Antibody Fv variants against a lactoylglutathione lyase family enzyme

The binder covers a patch of helices, loops and a short piece of strand on a catechol 2,3-dioxygenase-like lactoylglutathione lyase family enzyme from Gammaproteobacteria. It is an antibody Fv, made of a heavy-chain and a light-chain variable domain. Every structure and every effect on binding described here comes from computation, not from experiment.

Target sequence: MISRIDHIVLTVADIEQSVQFYVKVLGMEEVTFGNGRRAVKFGNQKINFQTIGQELRNHSLEGSGDLCLITNWKLEDVIAHLESNQVNLLEGPVEKSGANGMITSIYFNDLDNNLVEVSRYIDQEQSDL

Starting Fv: VH: QVQLQESGPGLVAPSQSLSITCTVSGFSLTNNNVNWVRQPPGKGLEWLGMITYTGRTYYNSALKSRLSISKDNSKSQVFLKMNSLHTDDTARYYCARVNYGAMDYWGQGTTLTVSS VL: DIVLTQSPASLSASVGETVTITCRASGNIKYDLAWYQQKQGKSPQLLVYYASFLADGVPSRFSGSGSGTQYSLKINSLQPEDFGSYYCQHHDDKSITFGGGTKLEIK

Predicted complex (target, then binder):
Amino acid sequence: MISRIDHIVLTVADIEQSVQFYVKVLGMEEVTFGNGRRAVKFGNQKINFQTIGQELRNHSLEGSGDLCLITNWKLEDVIAHLESNQVNLLEGPVEKSGANGMITSIYFNDLDNNLVEVSRYIDQEQSDL
Amino acid sequence: QVQLQESGPGLVAPSQSLSITCTVSGFSLTNNNVNWVRQPPGKGLEWLGMITYTGRTYYNSALKSRLSISKDNSKSQVFLKMNSLHTDDTARYYCARVNYGAMDYWGQGTTLTVSS
Amino acid sequence: DIVLTQSPASLSASVGETVTITCRASGNIKYDLAWYQQKQGKSPQLLVYYASFLADGVPSRFSGSGSGTQYSLKINSLQPEDFGSYYCQHHDDKSITFGGGTKLEIK
Repeated sequence: MISRIDHIVLTVADIEQSVQFYVKVLGMEEVTFGNGRRAVKFGNQKINFQTIGQELRNHSLEGSGDLCLITNWKLEDVIAHLESNQVNLLEGPVEKSGANGMITSIYFNDLDNNLVEVSRYIDQEQSDL
Repeated sequence: QVQLQESGPGLVAPSQSLSITCTVSGFSLTNNNVNWVRQPPGKGLEWLGMITYTGRTYYNSALKSRLSISKDNSKSQVFLKMNSLHTDDTARYYCARVNYGAMDYWGQGTTLTVSS
Repeated sequence: DIVLTQSPASLSASVGETVTITCRASGNIKYDLAWYQQKQGKSPQLLVYYASFLADGVPSRFSGSGSGTQYSLKINSLQPEDFGSYYCQHHDDKSITFGGGTKLEIK
């Protein structure tokens, strides 16, 4: 029935600044769609943004996000990239359980205190989706 | 509780070297960058340099030849060394934690007077 | 290297007034700008990061704005504790630069 997440929506204080943060810090691709709405894309998925109350049906608050993102980069290269953008780590590298087996994860906050986990599967044979 | 505290010699003669220690608590030096900033009496803020959580160092280009920053992660200490002191180096010296390129927590600072 | 020009260098205002301090960068700094308050004899305190995000515990009467080369700190309804010096600051991957400061004094 359901195969994957197509997109999620984060509630943020400033949409354009969040787009630039995710582009600069996580290497995502900026996207403009609809009537000038801004988002970021990665792989076959995207993150849309709203400000509080903009989408009346979306009750999420600033800082409600908690995302685990998978990278094909070596984690030391992700850490160096975060460091060059002066983004501190909250935790990691540390072993955690992912959806498809064990992962090594690092954690940080975005500008709205959403939790961002960036992970790589420990056993690449388990990560051959 | 995030805290930073500077300790240094207070008074130093010209041409000698400065060593200041920043002791941190409430966060790990393996996850956080630390800046050094100084402020001469009655003047503005001047960035001196940074040590990153992986141990890379960056310095104010005007002062680079005289500065050295190092750390001991296990002791939660960051060290600032400055050689060949001049009276113009008289200032209050701060260490501060960096996140998003901004210094969200500062030490109280320690005053250095360079006087013959 | 980016140069930050703060204006005004000093400003007198009364409690209850609204003031705006500006910071002009010599090139596009893409929101990589912070604002600090420093009361006399105290360490600087972060007010705003990433141009418009308030630091924890900062009253909502403070706001940051701007883009490109032009950034502002606005203080609505000045309180007695708001008098002091204000600094803008830019960063890139290897360096940090401060503006020259703005002294806010009680009229």

Residues are numbered sequentially along each chain shown, not by an antibody numbering scheme. In the starting model, the heavy-chain loops lie along the target from Glu83 to Leu89, where a helix runs into a loop, and CDR-H3 also reaches Phe21 and Asn109 to Leu111. The light-chain loops cover the target's Gln17, Lys24, Leu111 and Asp112, and meet the heavy-chain loops around Gln86. Each mutant is built on and compared with the parent, meaning the best design up to that point.

1. Of the parent and the mutant that changes heavy-chain asparagine 32 to leucine, the better predicted binder is the parent. In CDR-H1, Asn32 rests against the target's Asn88 and hydrogen bonds to it. Leucine keeps the contact but has no polar group for the bond. Nearby, heavy-chain Asn33 loses its backbone bond to Asn88, Asn99 shifts its bond from that residue's backbone to its side chain, and Met50 leaves the target's Gln86. A nonpolar side chain probably fits poorly in this polar network, and the mutation is dropped.

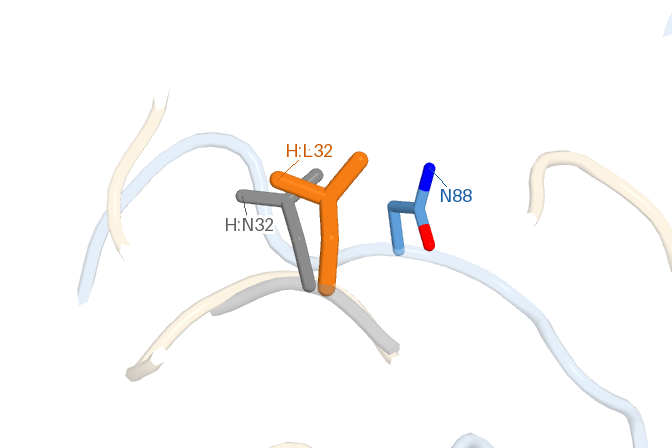
Heavy-chain asparagine 32 to leucine beside the target's Asn88, with the old side chain gray, the new one orange and target residues blue. The close-ups each come from a single predicted structure, whose polar contacts are dashed; the text goes by what most predictions agree on, which may be fewer bonds.

2. Consider heavy-chain threonine 52 to isoleucine, which is predicted to make binding much worse. Thr52, in CDR-H2, sits against the target's Glu83 and hydrogen bonds to it. The mutant cannot be placed on the target with any confidence, so its contacts are unknown. One plausible reading is that a larger side chain crowds the glutamate. The parent stays.

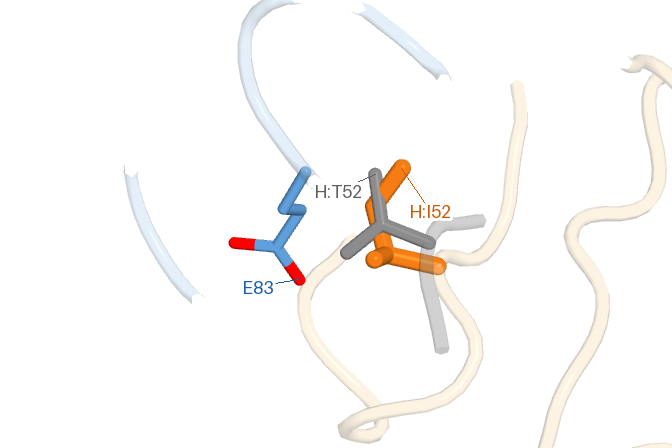
Heavy-chain threonine 52 to isoleucine, shown with the target's Glu83.

3. With heavy-chain tyrosine 53 to phenylalanine and light-chain tyrosine 50 to leucine, the modelled complex seems about as tightly bound as before. Without its hydroxyl, the CDR-H2 ring stops bonding to the backbone of the target's Glu83 and Val87, but it still lies against Glu83 and Leu89 and now meets Ile79. In CDR-L2, Leu50 keeps the contact with the target's Leu111 and trades packing against Gln17 for a backbone hydrogen bond to it. Heavy-chain Asn33 and Asn99 lose bonds to Asn88, and Met50 leaves Gln86. Gains and losses may cancel, and neither mutation is kept.

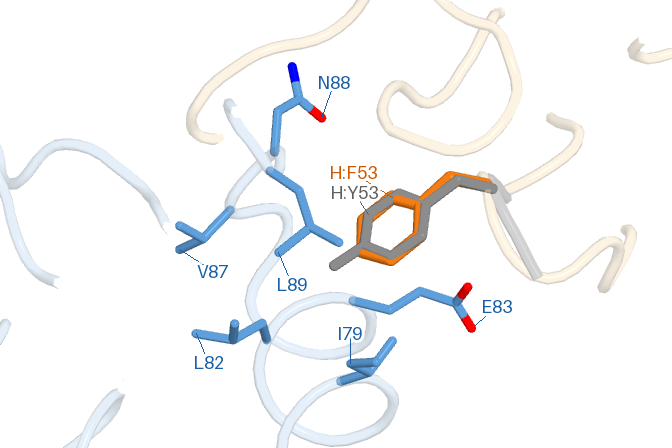
Heavy-chain tyrosine 53 to phenylalanine among the target's Ile79, Glu83, Val87 and Leu89.

4. Grafting heavy-chain asparagine 32 to aspartate and light-chain aspartate 93 to serine onto the parent loosens its predicted grip on the target. Asp32 touches and hydrogen bonds to the target's Asn88 as the asparagine does, and Ser93 in CDR-L3 still rests against the target's Ser84. The contacts therefore do not explain the loss. Bringing a charge into the interface at heavy-chain position 32 could be costly, but the pair cannot be separated here, and both are discarded.

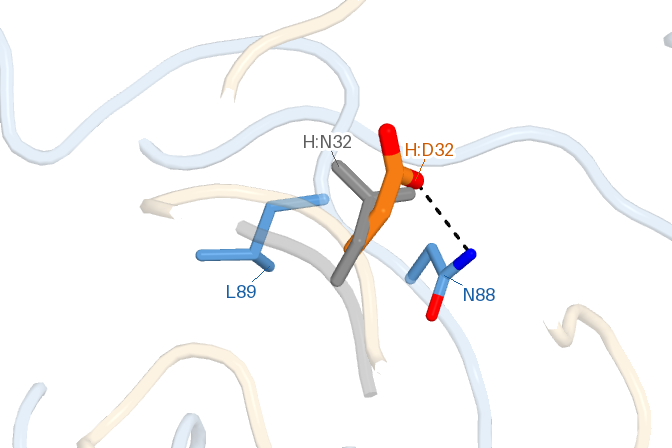
Heavy-chain asparagine 32 to aspartate next to the target's Asn88 and Leu89.

5. The binder bearing heavy-chain threonine 52 to histidine is expected to engage the target less tightly than the parent does. Histidine still touches the target's Glu83 but makes no hydrogen bond to it, and neighbouring heavy-chain Tyr53 loses its bond to the Glu83 backbone. Light-chain Tyr31 gains a contact with the target's Gln20. Since both a polar ring and isoleucine fare worse than threonine, bulk is the likely problem. The parent is unchanged.

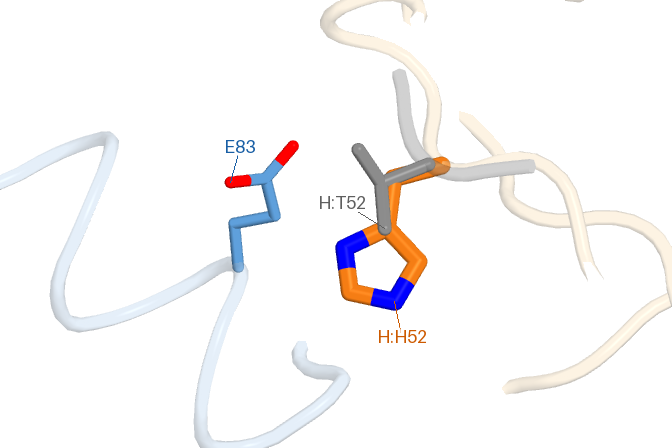
Heavy-chain threonine 52 to histidine, shown with the target's Glu83.

6. Between the parent and the mutant combining heavy-chain tyrosine 100 to phenylalanine with light-chain aspartate 93 to serine, the better predicted binder is the mutant. The CDR-H3 ring stays among the target's Phe21, Val87, Asp110 and Leu111, and the backbone-to-backbone bond with Gln86 survives. The hydroxyl's bonds to the backbone of Asn109 and Asp110 disappear, which suggests that this largely hydrophobic site can do without them. Ser93 keeps its contact with the target's Ser84, and light-chain Tyr50 gains a hydrogen bond to Lys24. Neither mutation is tested alone, so the credit goes to the pair, and this mutant becomes the parent.

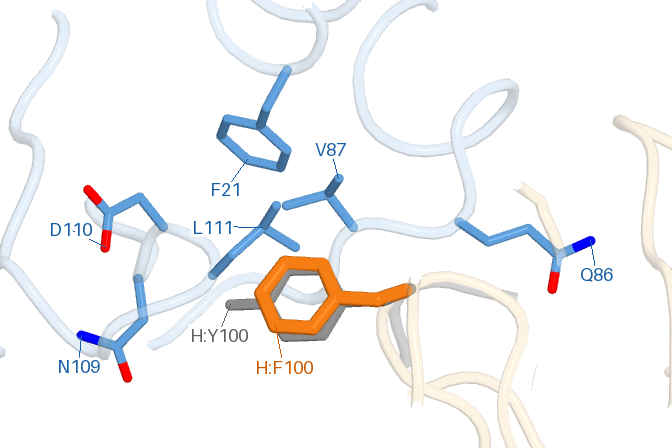
Heavy-chain tyrosine 100 to phenylalanine with the target's Phe21, Gln86, Val87, Asn109, Asp110 and Leu111.

7. Take heavy-chain tyrosine 53 to arginine together with heavy-chain glycine 101 to serine, a pair that sharply weakens computed binding. Arg53 still lies along the target's Glu83 and Leu89 and bonds to the backbone of Val87, but its other backbone partner moves from Glu83 to Ile79. Ser101 in CDR-H3 presses on the target's Gln86, which glycine only grazes. Around Gln86, light-chain His91 gains a hydrogen bond, light-chain Asp92 loses one, and heavy-chain Met50 loses contact. Heavy-chain Asn33 also lets go of Asn88. Either the missing aromatic ring or crowding at Gln86 could be responsible, and both mutations are dropped.

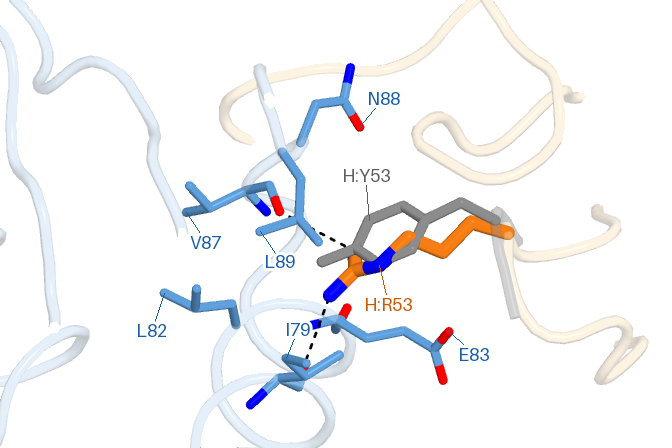
Heavy-chain tyrosine 53 to arginine among the target's Ile79, Glu83, Val87 and Leu89.

8. With light-chain aspartate 92 to asparagine, the complex seems just as tightly bound in the model. This CDR-L3 residue hydrogen bonds to the target's Gln86 through its own backbone, and asparagine does the same. The side-chain charge appears to matter little, and the parent keeps its aspartate.

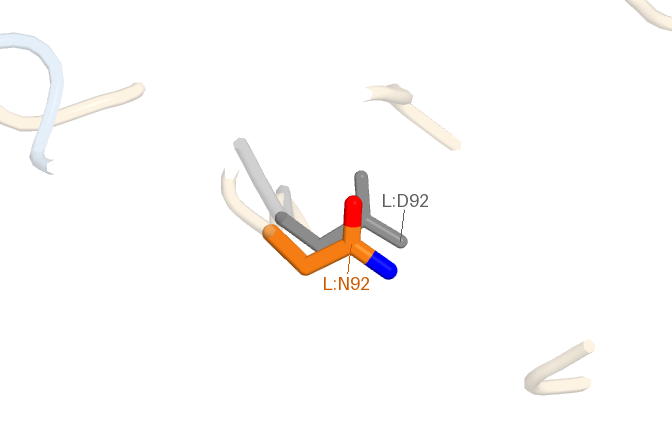
Light-chain aspartate 92 to asparagine, with no target residue near enough to be drawn.

9. Adding heavy-chain asparagine 31 to serine and heavy-chain valine 98 to isoleucine to the parent leaves its predicted grip essentially unchanged. Ser31 in CDR-H1 keeps the contact and backbone-to-backbone bond with the target's Leu89, and Ile98 in CDR-H3 keeps a backbone bond to Asn88. Light-chain Phe53 slips off the target's Asp112. Both mutated positions bond through the main chain, which probably explains their tolerance. Neither mutation is carried forward.

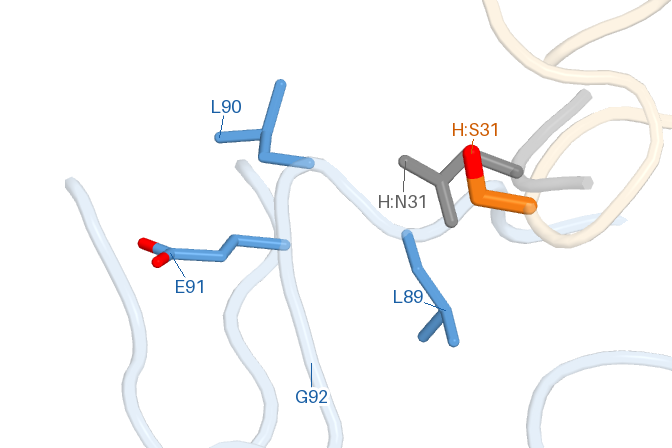
Heavy-chain asparagine 31 to serine beside the target's Leu89, Leu90, Glu91 and Gly92.

10. The binder with light-chain alanine 51 to asparagine is predicted to engage the target more tightly than the parent does. This CDR-L2 position only brushes the target's Gln17, both before and after, so the contacts do not account for the gain. An effect on the shape of the loop is possible but unproven. Asn51 joins the parent.

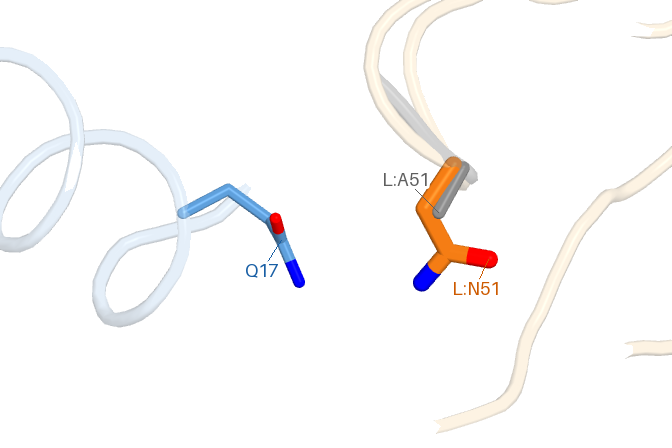
Light-chain alanine 51 to asparagine near the target's Gln17.

11. Of the parent and the mutant with heavy-chain asparagine 33 to valine, neither is predicted to be the better binder. The bond from this CDR-H1 position to the target's Asn88 uses the binder's backbone, so valine preserves it. Heavy-chain Val98 picks up a contact with the target's Gln86, and Phe100 one with Asn109, without a clear benefit. Asn33 stays.

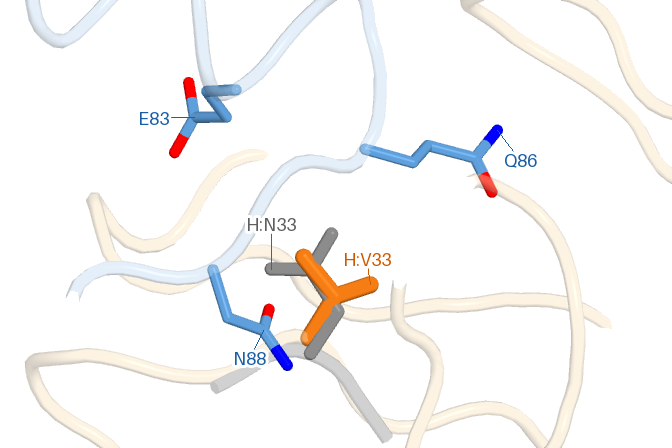
Heavy-chain asparagine 33 to valine with the target's Glu83, Gln86 and Asn88.

12. Consider light-chain phenylalanine 53 to arginine along with light-chain isoleucine 96 to tryptophan, which together improve predicted binding. In CDR-L2, Phe53 lies across the target's Ala13, Asp14, Gln17, Leu111 and Asp112, a rather polar and acidic surface for a nonpolar ring. Arginine gives up Ala13 and Asp14 but stays against Leu111, forms a salt bridge with Asp112, and hydrogen bonds to Gln17 and the Leu111 backbone. In CDR-L3, tryptophan settles against the target's Gln86, which isoleucine hardly reaches. Heavy-chain Asn33 turns from Asn88 to bond with Gln86 and the Glu83 backbone, Val98 meets Gln86, and Asn99 loses its packing and its bond to the backbone at Asn88. Charge pairing and fuller packing may both contribute, and both mutations enter the parent.

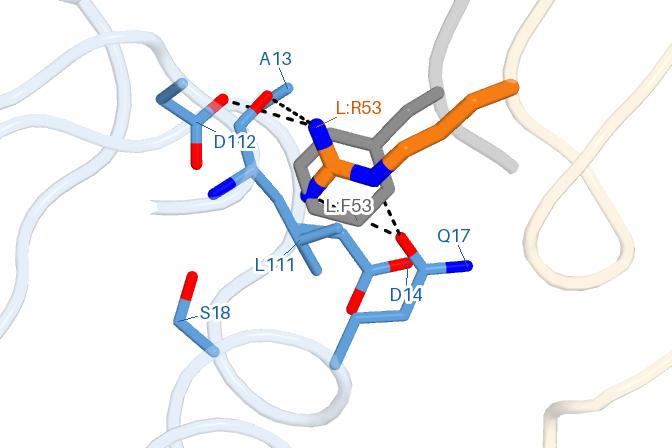
Light-chain phenylalanine 53 to arginine with the target's Ala13, Asp14, Gln17, Leu111 and Asp112.

13. With heavy-chain threonine 52 to glycine, the modelled complex seems more tightly bound. The threonine's hydrogen bond to the target's Glu83 is gone, and glycine scarcely contacts that residue. Instead, heavy-chain Tyr58 now leans on Glu83 and hydrogen bonds to it, while the backbone of Tyr53 adds a bond. Removing the side chain probably lets the glutamate nestle into CDR-H2, which fits the poorer results with isoleucine and histidine. Gly52 is carried forward.

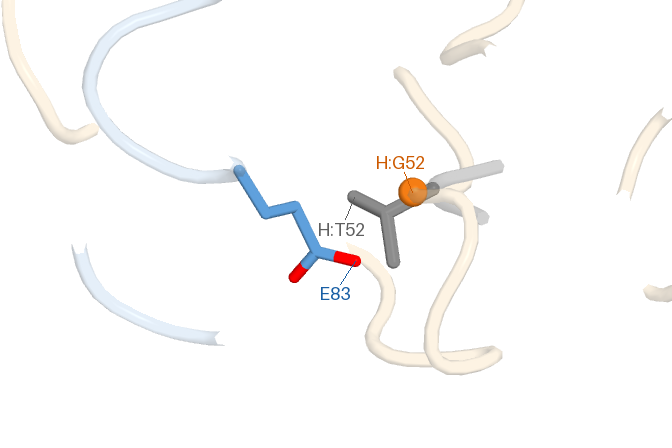
Heavy-chain threonine 52 to glycine, shown with the target's Glu83.

14. Grafting heavy-chain asparagine 99 to tyrosine onto the parent leaves its computed grip about the same. Asn99 in CDR-H3 hydrogen bonds to the target's Asn88, whereas tyrosine only skims Gln86 and Asn88. That bond appears dispensable in this parent, but the ring brings no gain and is not kept.

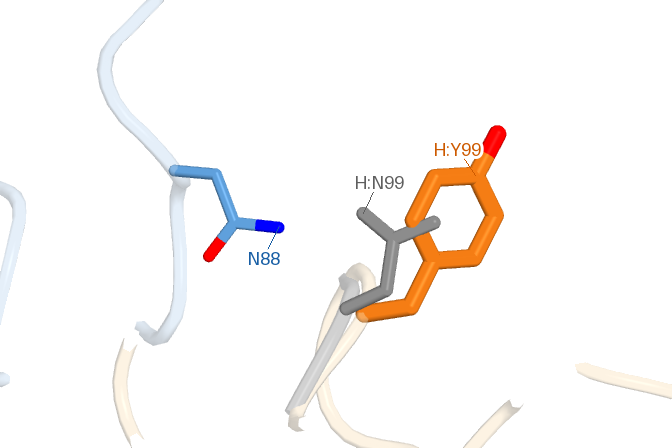
Heavy-chain asparagine 99 to tyrosine near the target's Asn88.

15. The binder bearing heavy-chain tyrosine 53 to asparagine and light-chain arginine 53 to threonine is predicted to engage the target far less tightly than the parent does. Heavy-chain Asn53 retains only the bond from its own backbone to the target's Glu83. The ring's packing against Ile79, Glu83 and Leu89 is lost, along with the hydroxyl's bonds, and heavy-chain Tyr58 no longer leans on Glu83. Light-chain Thr53 makes no lasting contact, so the salt bridge to the target's Asp112 and the links to Gln17 and Leu111 vanish, although light-chain Asn51 gains a bond to Gln17. Both shorter side chains probably fail to reach their partners, but their shares of the loss are unknown. Both mutations are dropped.

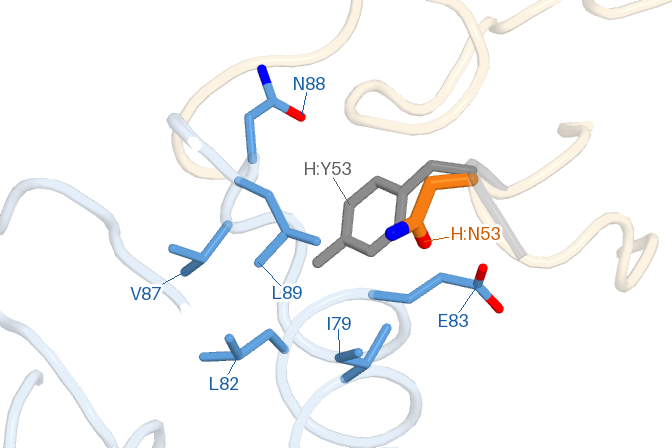
Heavy-chain tyrosine 53 to asparagine among the target's Ile79, Glu83, Val87 and Leu89.

The best design overall is mutant 13. It differs from the start by heavy-chain Gly52 and Phe100 and light-chain Asn51, Arg53, Ser93 and Trp96. It is predicted to bind far better than the starting Fv, and its interface is modelled with confidence.

Final Fv: VH: QVQLQESGPGLVAPSQSLSITCTVSGFSLTNNNVNWVRQPPGKGLEWLGMIGYTGRTYYNSALKSRLSISKDNSKSQVFLKMNSLHTDDTARYYCARVNFGAMDYWGQGTTLTVSS VL: DIVLTQSPASLSASVGETVTITCRASGNIKYDLAWYQQKQGKSPQLLVYYNSRLADGVPSRFSGSGSGTQYSLKINSLQPEDFGSYYCQHHDSKSWTFGGGTKLEIK

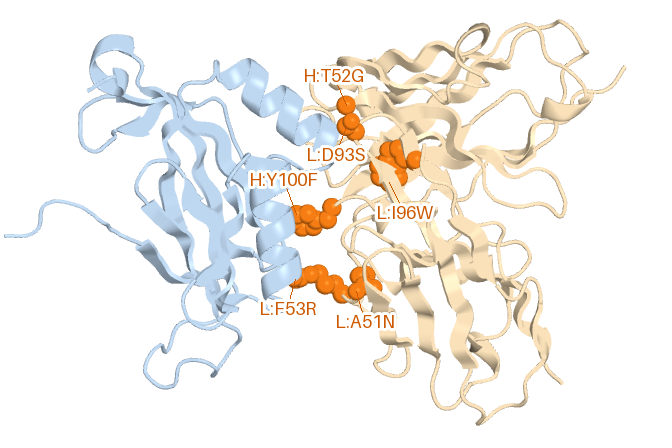
The whole final complex, with the target pale blue, the binder pale orange and the side chains that differ from the start as orange spheres.

On this target, the predictions favor a binder that makes room for Glu83 and surrounds it with hydrogen bond partners: glycine at heavy-chain position 52, with Tyr53, Thr54 and Tyr58 around it. They favor an aromatic ring at heavy-chain position 53, against the target's Ile79 and Leu89, and a neutral amide at heavy-chain position 32, facing Asn88.

The favored design also sets heavy-chain Phe100 against the target's Phe21 and Leu111, and light-chain Trp96 against Gln86. Its charges complement the target's, with light-chain Arg53 at Asp112 and light-chain Asp32 at Lys24. The gains with Phe100, Ser93, Arg53 and Trp96 come only in pairs, and the gain from light-chain Asn51 is unexplained.

Positions that bond through their backbone, such as heavy-chain 31 and 98 and light-chain 92, appear to tolerate conservative changes. The predictions argue against bulk at heavy-chain position 52 and leucine at heavy-chain position 32. Less certainly, because the evidence comes from paired mutations, they also disfavor aspartate at heavy-chain position 32, a nonaromatic residue at heavy-chain position 53, a side chain at heavy-chain position 101 and a short one at light-chain position 53.